# Nanobody variants against a bacterial DUF86 protein

The target is a bacterial DUF86 domain-containing protein. Its site is a mostly helical surface with a short loop, where aromatic and aliphatic side chains lie among charged ones.

Target sequence: MVSVEKITDKFSQLDEFLLILKGMQSTPLEAFLGDKILIGSAKYYLQVSIECCLDIANHIIAAETFRAPRDYADSFKVLEEHAILNADQGIKLRQMAKFRNRLVHLYGEIDDAYLYEFVSKDLQDILDFKKVIAAKFLTPPEASSNESPQRR

Starting binder, a 123-residue nanobody: EVQLVESGGGLVKPGGSLRLSCAASGRTSRIAIMAWFRQAPGKEREFVSAISGAGYARYADSVKGRFTISRDNAKNSLYLQMNSLRAEDTAVYYCAATYSYGNPRSEEDYEYWGQGTLVTVSS

The two are predicted to dock like this:
């Protein structure tokens, strides 16, 4: 039901995007604010990174026949309802989905210093999502070593 | 989950000053942005100022140079120093907070709101 190949392909895309975003963390704030190309890249790669997380969530929801989400943020609520995400992760990822909606609909109204703060501090929320999904859906069952989920 | 309580509103003459405070309680460690909005009678609520956890402040054009926002992360408190007050600053002032780094000027980005504190600028 849940396709390991689909999740693994999305993880590969996500890893590429996150590497680019992490590379921006070494840029000082003043240099970031003065670089319209870098700002545009940060917005784009944040948007597509969050979309990868949404695509993974919606694939799991469909494959597990969970309730249909009402909107993008609700996709992460559905995962929280089924204990795939804990409450703290659910809050962060739903707010990240709302941020993605701003990137799509109000592109020119994202504050560039706040964007930099997100890139500097909050990519870990996406990494934590990957870890939980990998542990729950990509870890092969093993008779001796993985009797309960072990996470990095 | 986050509760916000404003204080410091009151009656002041034009040219005067007021300092508004907002105390946050609950799950405050993840608040990304705190902001002040205001609503004058018969008008839509409008952005006044916002500040991130790192201290990046933003202001509406109408208040730049007169108002100063600040945030004490250790006390989970937000402040607005309002100087050179004018009649058009008369409004209910609301404290708002969000966990998300969206558009600080858009009220739709804020999940948590206080009850408001009235500022009246009048002769």
């Amino acid at each position: 039901m849940v396709s390991v190949e689909k999740i693994t392909d999305k993880f590969s895309q996500l890893d590429e995007f996150l590497l680019i975003l992490k590379g921006m963390q070494s840029t000082p704030l003043e240099a970031f604010l003065g670089d319209k190309i870098l700002i545009g890249s940060a917005k784009y790669y944040l948007q597509v990174s969050i979309e990868c997380c949404l695509d993974i969530a919606n694939h799991i929801i469909a494959a597990e026949t969970f309730r249909a989400p009402r909107d993008y943020a609700d996709s992460f609520k559905v995962l929280e309802e089924h204990a795939i995400l804990n409450a703290d992760q659910g809050i962060k990822l739903r707010q990240m989905a709302k941020f993605r909606n701003r990137l799509v609909h109000l592109y020119g109204e994202i504050d560039d210093a706040y964007l930099y703060e997100f890139v500097s501090k909050d990519l870990q929320d996406i990494l934590d999502f990957k870890k939980v999904i990998a542990a729950k859906f990509l870890t092969p069952p093993e008779a001796s070593s993985n009797e309960s989920p072990q996470r990095r | 989950e986050v509760q916000l309580v404003e204080s410091g509103g009151g009656l002041v003459k034009p040219g005067g000053s007021l300092r508004l405070s907002c105390a946050a309680s609950g799950r405050t460690s993840r608040i990304a942005i705190m902001a002040w909005f205001r609503q004058a009678p018969g008008k839509e609520r409008e952005f006044v100022s916002a500040i991130s956890g790192a201290g990046y402040a933003r202001y509406a054009d109408s208040v730049k140079g007169r108002f100063t926002i600040s945030r004490d992360n250790a006390k989970n408190s937000l402040y607005l120093q309002m100087n050179s007050l004018r009649a058009e600053d008369t409004a209910v002032y609301y404290c708002a907070a969000t966990y998300s780094y969206g558009n600080p000027r858009s009220e739709e980005d804020y999940e948590y709101w206080g009850q408001g504190t009235l500022v009246t600028v009048s002769s």

Numbering runs sequentially along each chain and follows no antibody scheme. All structures and outcomes here come from a prediction model, not from measurement, and real binding may differ.

At the start, the binder's CDR1 touched target Lys92 and Tyr114, CDR2 lay against target Tyr114 and Glu117, and CDR3 reached across target Gln95, Arg102, Glu109 and Phe118. Each step mutated the template, meaning the best binder so far, and was compared with it.

## Step 1: Arg30Leu/Asp109Leu

Arg30Leu/Asp109Leu versus the starting template: predicted binding was stronger, and both mutations were carried forward. In CDR1, Arg30 had held a positive charge beside target Lys92, whereas leucine packed against target Asp88, Ile91 and Lys92. In CDR3, Leu109 gave up the aspartate's salt bridge to target Arg102, which also lost its hydrogen bond to binder Ser106 and bonded instead to binder Ser100 and the Tyr101 backbone. Relieved repulsion, the CDR3 rearrangement or both could explain the gain.

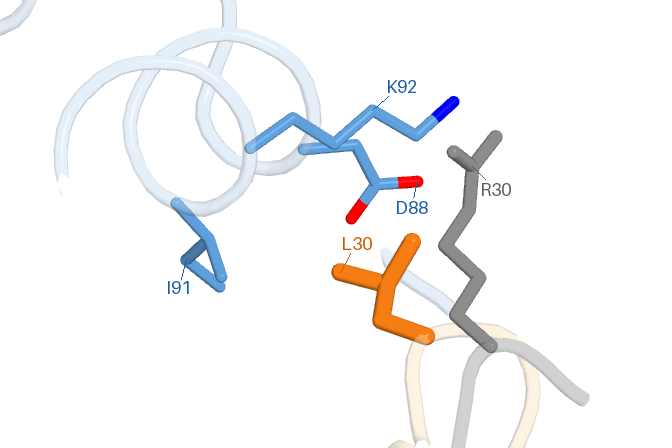
Arg30Leu, with the old side chain in gray, the new one in orange, and target Asp88, Ile91 and Lys92 in blue. Here and below, any dashes link polar atoms that lie close in one sampled model; the text counts only contacts that most of the models share.

## Step 2: Leu30Arg/Ile33Leu

The Leu30Arg/Ile33Leu mutant was classed as strongly affinity-reducing in the prediction. Arg30 formed salt bridges with target Asp122 and Asp125, but it again sat near target Lys92 and lacked leucine's packing on target Asp88 and Ile91. Further along CDR1, Leu33 touched target Tyr114 as isoleucine had. The new salt bridges evidently could not offset the cost of the pair.

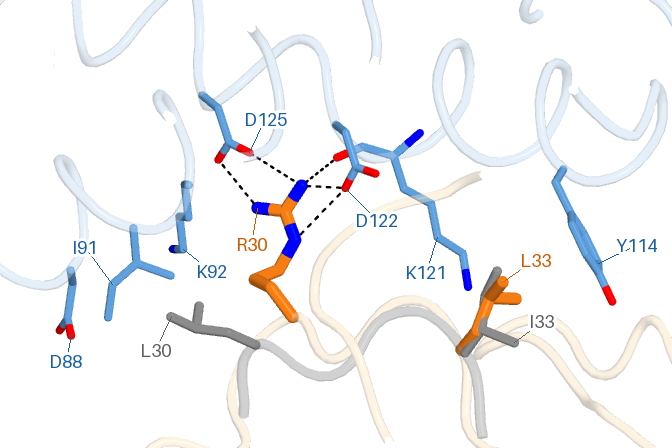
Leu30Arg/Ile33Leu, shown with target Asp88, Ile91, Lys92, Tyr114, Asp122 and Asp125.

## Step 3: Ser52Ile/Gly102Pro

If I had to sum up Ser52Ile/Gly102Pro, I would call its predicted binding far worse. The variant could not be placed reliably on the target. In the template, CDR2 Ser52 hydrogen-bonded to target Glu117, and CDR3 Gly102 grazed the target loop from Glu109 to Asp111. Isoleucine has no hydroxyl, while proline restricts the backbone and removes its amide hydrogen, so either could have done the damage.

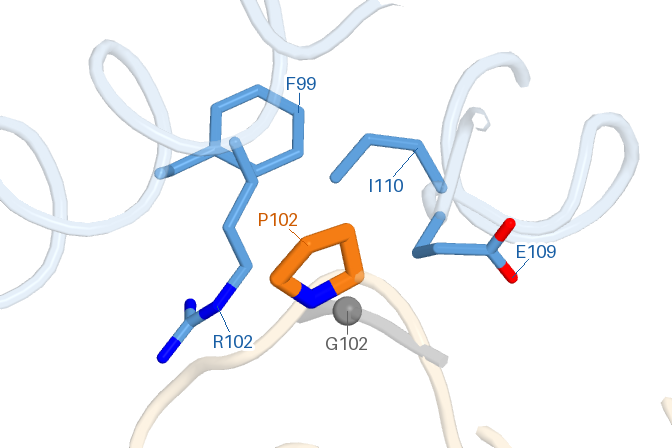
Gly102Pro laid onto the earlier design's pose, beside target Phe99, Arg102, Glu109 and Ile110.

## Step 4: Leu30Asp/Ala54Arg

Engineered into the template, Leu30Asp/Ala54Arg greatly loosened modelled binding and left the new contacts uncertain. Aspartate would put a negative charge where Leu30 had packed beside target Asp88. In CDR2, Ala54 had rested on target Glu117 and bonded to it through the backbone. Arginine may be too bulky for that close approach, despite its complementary charge.

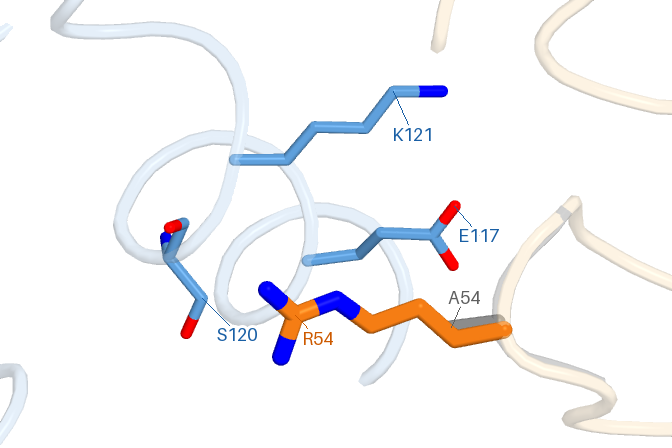
Ala54Arg, with target Glu117, Ser120 and Lys121.

## Step 5: Arg27Lys/Asn103Leu

Arg27Lys/Asn103Leu, when placed in the template, shifted predicted binding very unfavorably, and no dependable complex emerged. CDR1 Arg27 had made a salt bridge with target Asp88 and leaned on target Ile91. CDR3 Asn103 had held target Glu109 through backbone and side-chain hydrogen bonds. Lysine keeps the charge but alters its geometry, and leucine cannot replace an amide's bonding. Their effects were not separated.

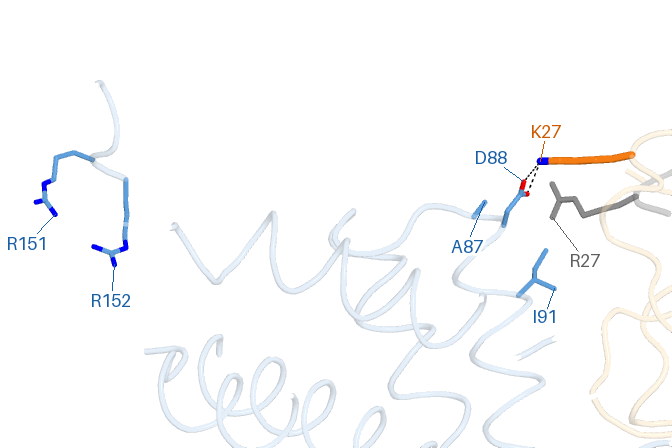
Arg27Lys, with target residues including Ala87, Asp88 and Ile91.

## Step 6: Gly53Pro/Tyr99Arg

Gly53Pro/Tyr99Arg versus the template: far weaker in the computation, with no trustworthy binding geometry. CDR2 Gly53 had skimmed target Glu117 and Lys121, and CDR3 Tyr99 had lain against target Ile91 and Gln95. Proline might distort the CDR2 turn, and arginine might cover that partly nonpolar patch less well than a ring.

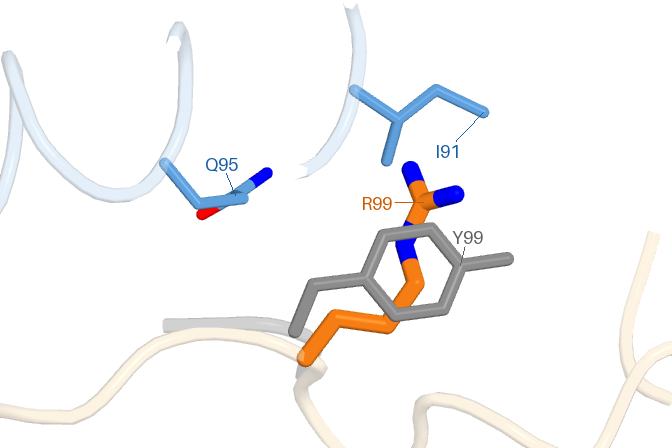
Tyr99Arg beside target Ile91 and Gln95.

## Step 7: Ala50Ile/Ser100Asp

For Ala50Ile/Ser100Asp, the predicted classification was strongly affinity-reducing, and the binder's placement was unresolved. CDR2 Ala50 had only brushed target Tyr114, while CDR3 Ser100 had hydrogen-bonded to target Gln95 and Arg102. Added bulk at the first position or a new charge at the second could have upset the fit.

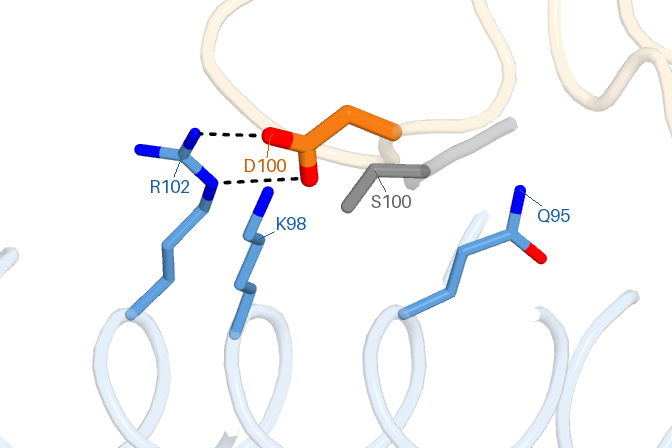
Ser100Asp, with target Gln95, Lys98 and Arg102.

## Step 8: Gly102Phe

In short, Gly102Phe was predicted to be far worse. The new ring packed against target Phe99 and Arg102, but its CDR3 neighbors lost their hold there. Binder Ser100 and Tyr101 no longer hydrogen-bonded to target Arg102, and Tyr101 came off target Phe99. The phenylalanine seems to have displaced contacts worth more than its own.

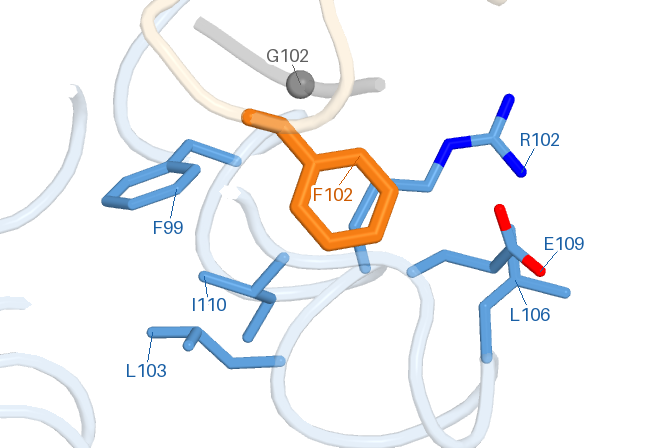
Gly102Phe among target Phe99, Arg102, Leu103, Leu106, Glu109 and Ile110.

## Step 9: Tyr56Asn/Tyr101Phe

Built into the template, Tyr56Asn/Tyr101Phe sharply loosened predicted binding, giving a complex too uncertain to interpret. CDR2 Tyr56 had spread over target Leu29, Ala113, Tyr114 and Glu117, more surface than asparagine could likely cover. CDR3 Tyr101 had hydrogen-bonded to target Glu117 and Asp122, which requires the hydroxyl that phenylalanine lacks. Either loss may have mattered.

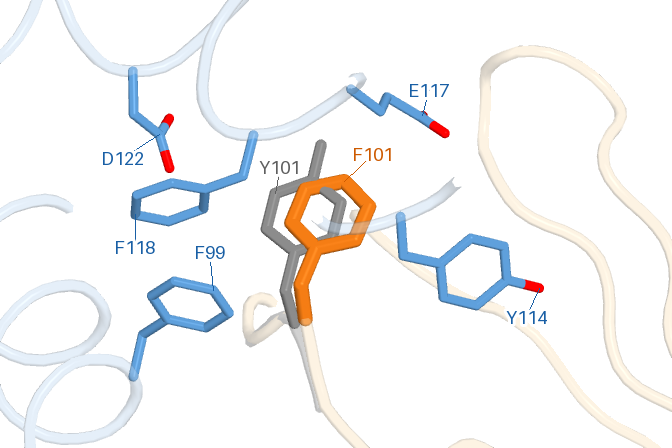
Tyr101Phe, with target Phe99, Tyr114, Glu117, Phe118 and Asp122.

## Step 10: Ile33Leu

Ile33Leu, placed alone in the template, shifted computed binding unfavorably. Both isomers packed against target Tyr114, and binder Arg58 even gained packing on target Asp111, so the contacts do not explain the result. The drop was smaller than in step 2, suggesting that restoring Arg30 had carried its own cost there.

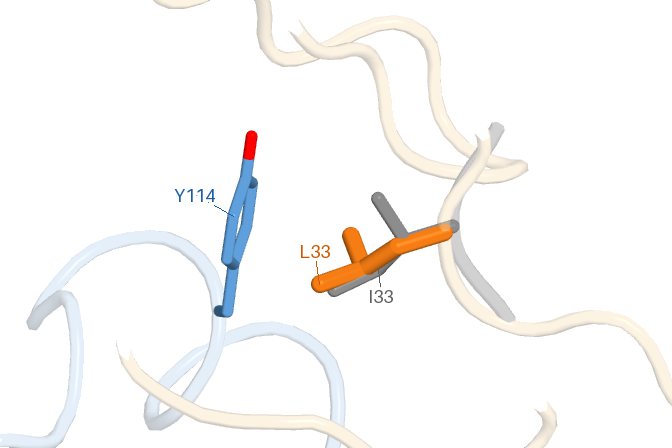
Ile33Leu beside target Tyr114.

## Step 11: Tyr101Val

Tyr101Val versus the template: expected binding was far weaker. Valine still touched target Phe99, Tyr114 and Phe118 and kept the backbone bond to target Arg102. However, it lost all contact with target Glu117 and Asp122, and binder Ser100 lost its bond to target Arg102. Hydrophobic packing alone appears insufficient where tyrosine could also carry a hydroxyl out to the acidic residues.

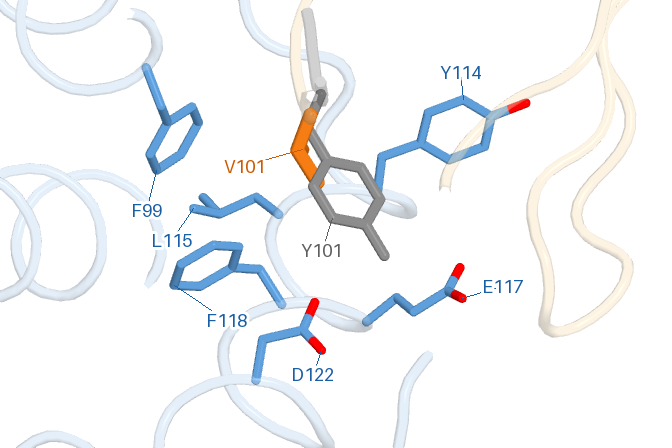
Tyr101Val among target Phe99, Tyr114, Glu117, Phe118 and Asp122.

## Step 12: Ile33Val

The Ile33Val mutant was classed as affinity-enhancing in the prediction and became the template. Valine kept the packing on target Tyr114, and binder Pro104 settled against target Asp111, although that contact had also appeared in steps 8 and 11. Given the leucine result, I infer that this position prefers a compact, β-branched side chain.

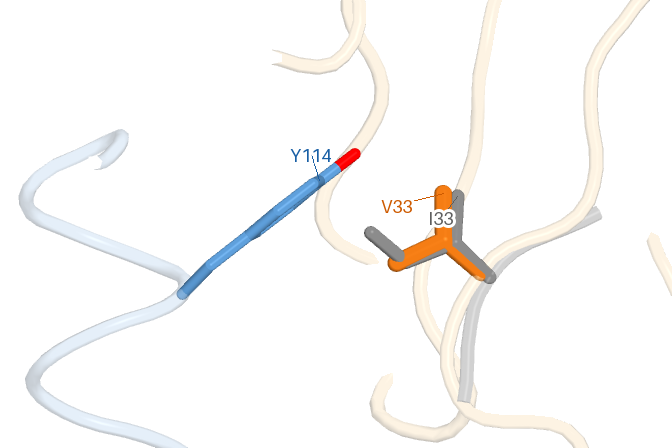
Ile33Val beside target Tyr114.

## Step 13: Ser106Arg

If I had to sum up the prediction for Ser106Arg in a word, it would be neutral. CDR3 Ser106 had no persistent contact in this template, and arginine added a salt bridge to target Glu109. The cost of desolvating and ordering a flexible side chain may have cancelled that attraction. Serine was retained.

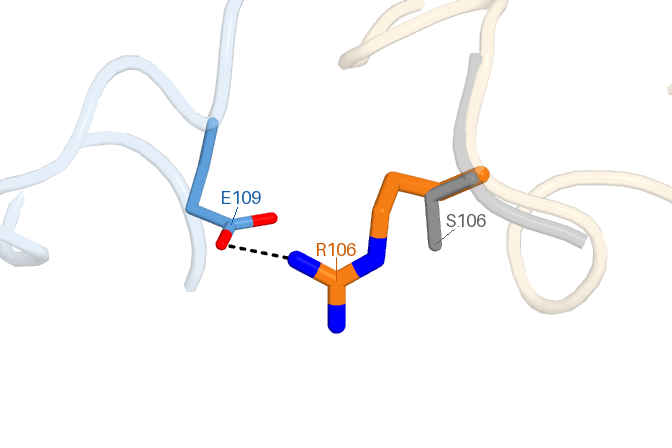
Ser106Arg, with target Glu109.

## Step 14: Gly102Met

Engineered into the template, Gly102Met greatly loosened modelled binding. In this template, Gly102 made a main-chain hydrogen bond with the backbone of target Asp111. Methionine traded it for packing on target Lys98, Phe99 and Arg102. Despite some gains elsewhere, binder Ser100 again lost target Arg102 and binder Tyr101 lost target Phe99, so even a flexible side chain seemed to crowd the loop.

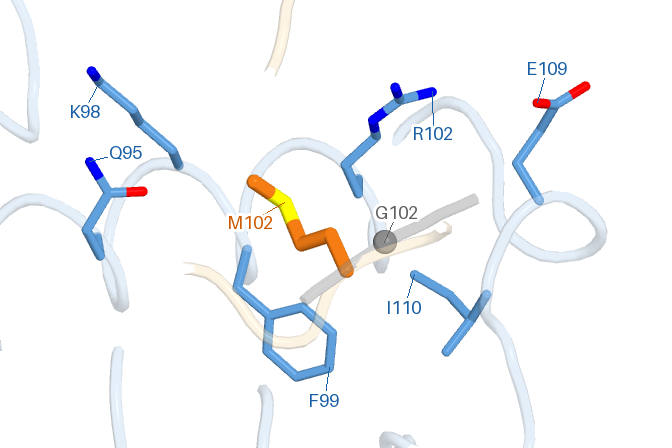
Gly102Met, with target residues including Lys98, Phe99 and Arg102.

## Step 15: Ser100Asp

Ser100Asp, placed alone in the template, shifted predicted binding very unfavorably. Serine had packed on target Gln95 and hydrogen-bonded to target Arg102, and aspartate replaced those contacts with a salt bridge to the arginine. Meanwhile, the backbone bonds from binder Tyr101 to target Arg102 and from binder Gly102 to target Asp111 disappeared. The carboxylate probably unseated the loop, and may also have contributed in step 7.

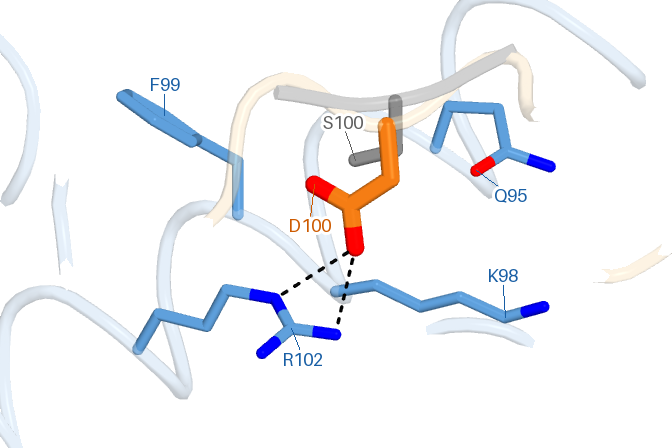
Ser100Asp beside target Gln95, Lys98, Phe99 and Arg102.

## Step 16: Ala32Lys

Ala32Lys versus the template: predicted binding was stronger, and the mutation was kept. CDR1 Ala32 had made no lasting contact, whereas lysine reached target Asp122 to form a salt bridge. Binder Tyr101 also recovered a hydrogen bond to that aspartate. This charge pair probably helped because it extended the interface without displacing existing contacts.

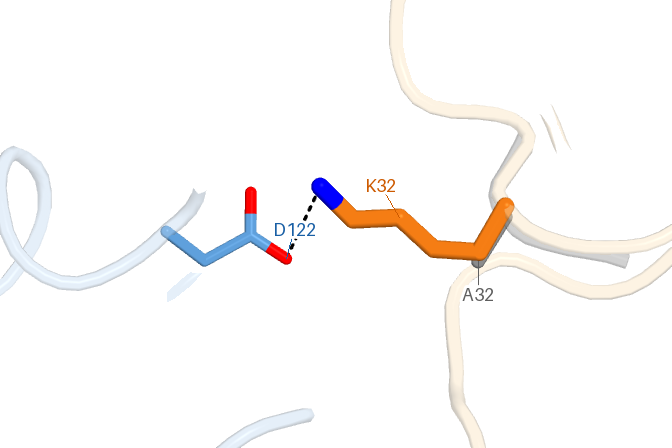
Ala32Lys, with target Asp122.

## Step 17: Gly102Leu

For Gly102Leu, the computed classification was strongly affinity-reducing, so glycine stayed. Leucine touched target Phe99 but forfeited the backbone bond to target Asp111, and binder Ser100 once more let go of target Arg102. CDR2 gained contacts, while binder Arg27 and Leu30 lost packing on target Ile91 and Lys92, respectively. The extra bulk may have shifted the whole binder.

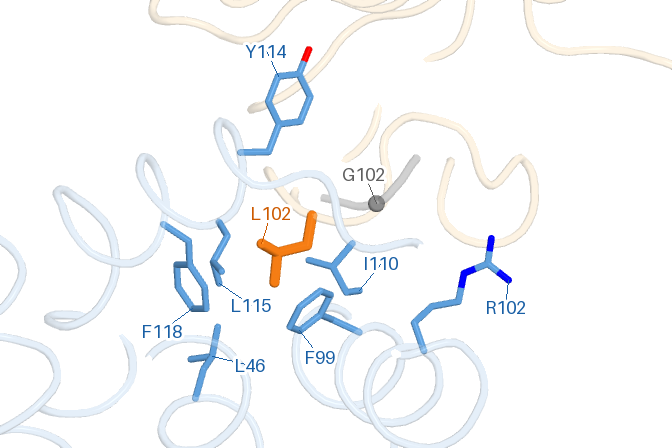
Gly102Leu among target residues including Phe99, Arg102, Ile110 and Tyr114.

## What the target wants from a binder

The best design was that of step 16, carrying Arg30Leu/Ala32Lys/Ile33Val/Asp109Leu. It was predicted to bind far better than the start, with a confidently modelled interface.

Final sequence: EVQLVESGGGLVKPGGSLRLSCAASGRTSLIKVMAWFRQAPGKEREFVSAISGAGYARYADSVKGRFTISRDNAKNSLYLQMNSLRAEDTAVYYCAATYSYGNPRSEELYEYWGQGTLVTVSS

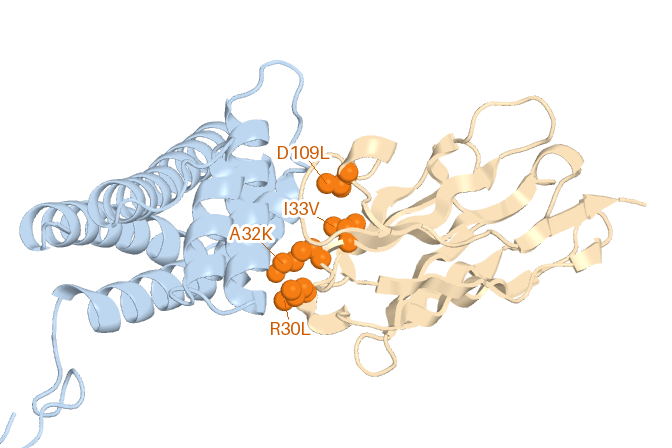
The whole final complex, with the target in pale blue, the binder in pale orange and the side chains that differ from the start as orange spheres.

The predictions favor a closely seated CDR3. That means serine at binder position 100 to bond with target Arg102, and tyrosine at 101 to pack among target Phe99, Tyr114 and Phe118 while reaching target Glu117 and Asp122. Glycine at binder position 102 appears to let the backbone meet target Asp111.

In CDR1, they favor leucine at 30 against target Ile91 and Lys92, lysine at 32 opposite target Asp122, and valine at 33 on target Tyr114. Binder Leu30 arrived together with Leu109, so their shares remain uncertain.

The rest of the modelled interface includes binder Arg27 on target Asp88, binder Ser52, Ala54 and Tyr56 around target Tyr114 and Glu117, binder Tyr99 on target Ile91, and binder Asn103 on target Glu109. These were changed only in paired mutations, so keeping them is prudent, though none was shown to be individually essential.

The predictions disfavor bulk at binder position 102, aspartate at 100, valine at 101, leucine at 33 and probably either charge at 30. A new salt bridge or hydrophobic contact was no guarantee of better predicted binding, least of all when it cost CDR3 its existing hydrogen bonds.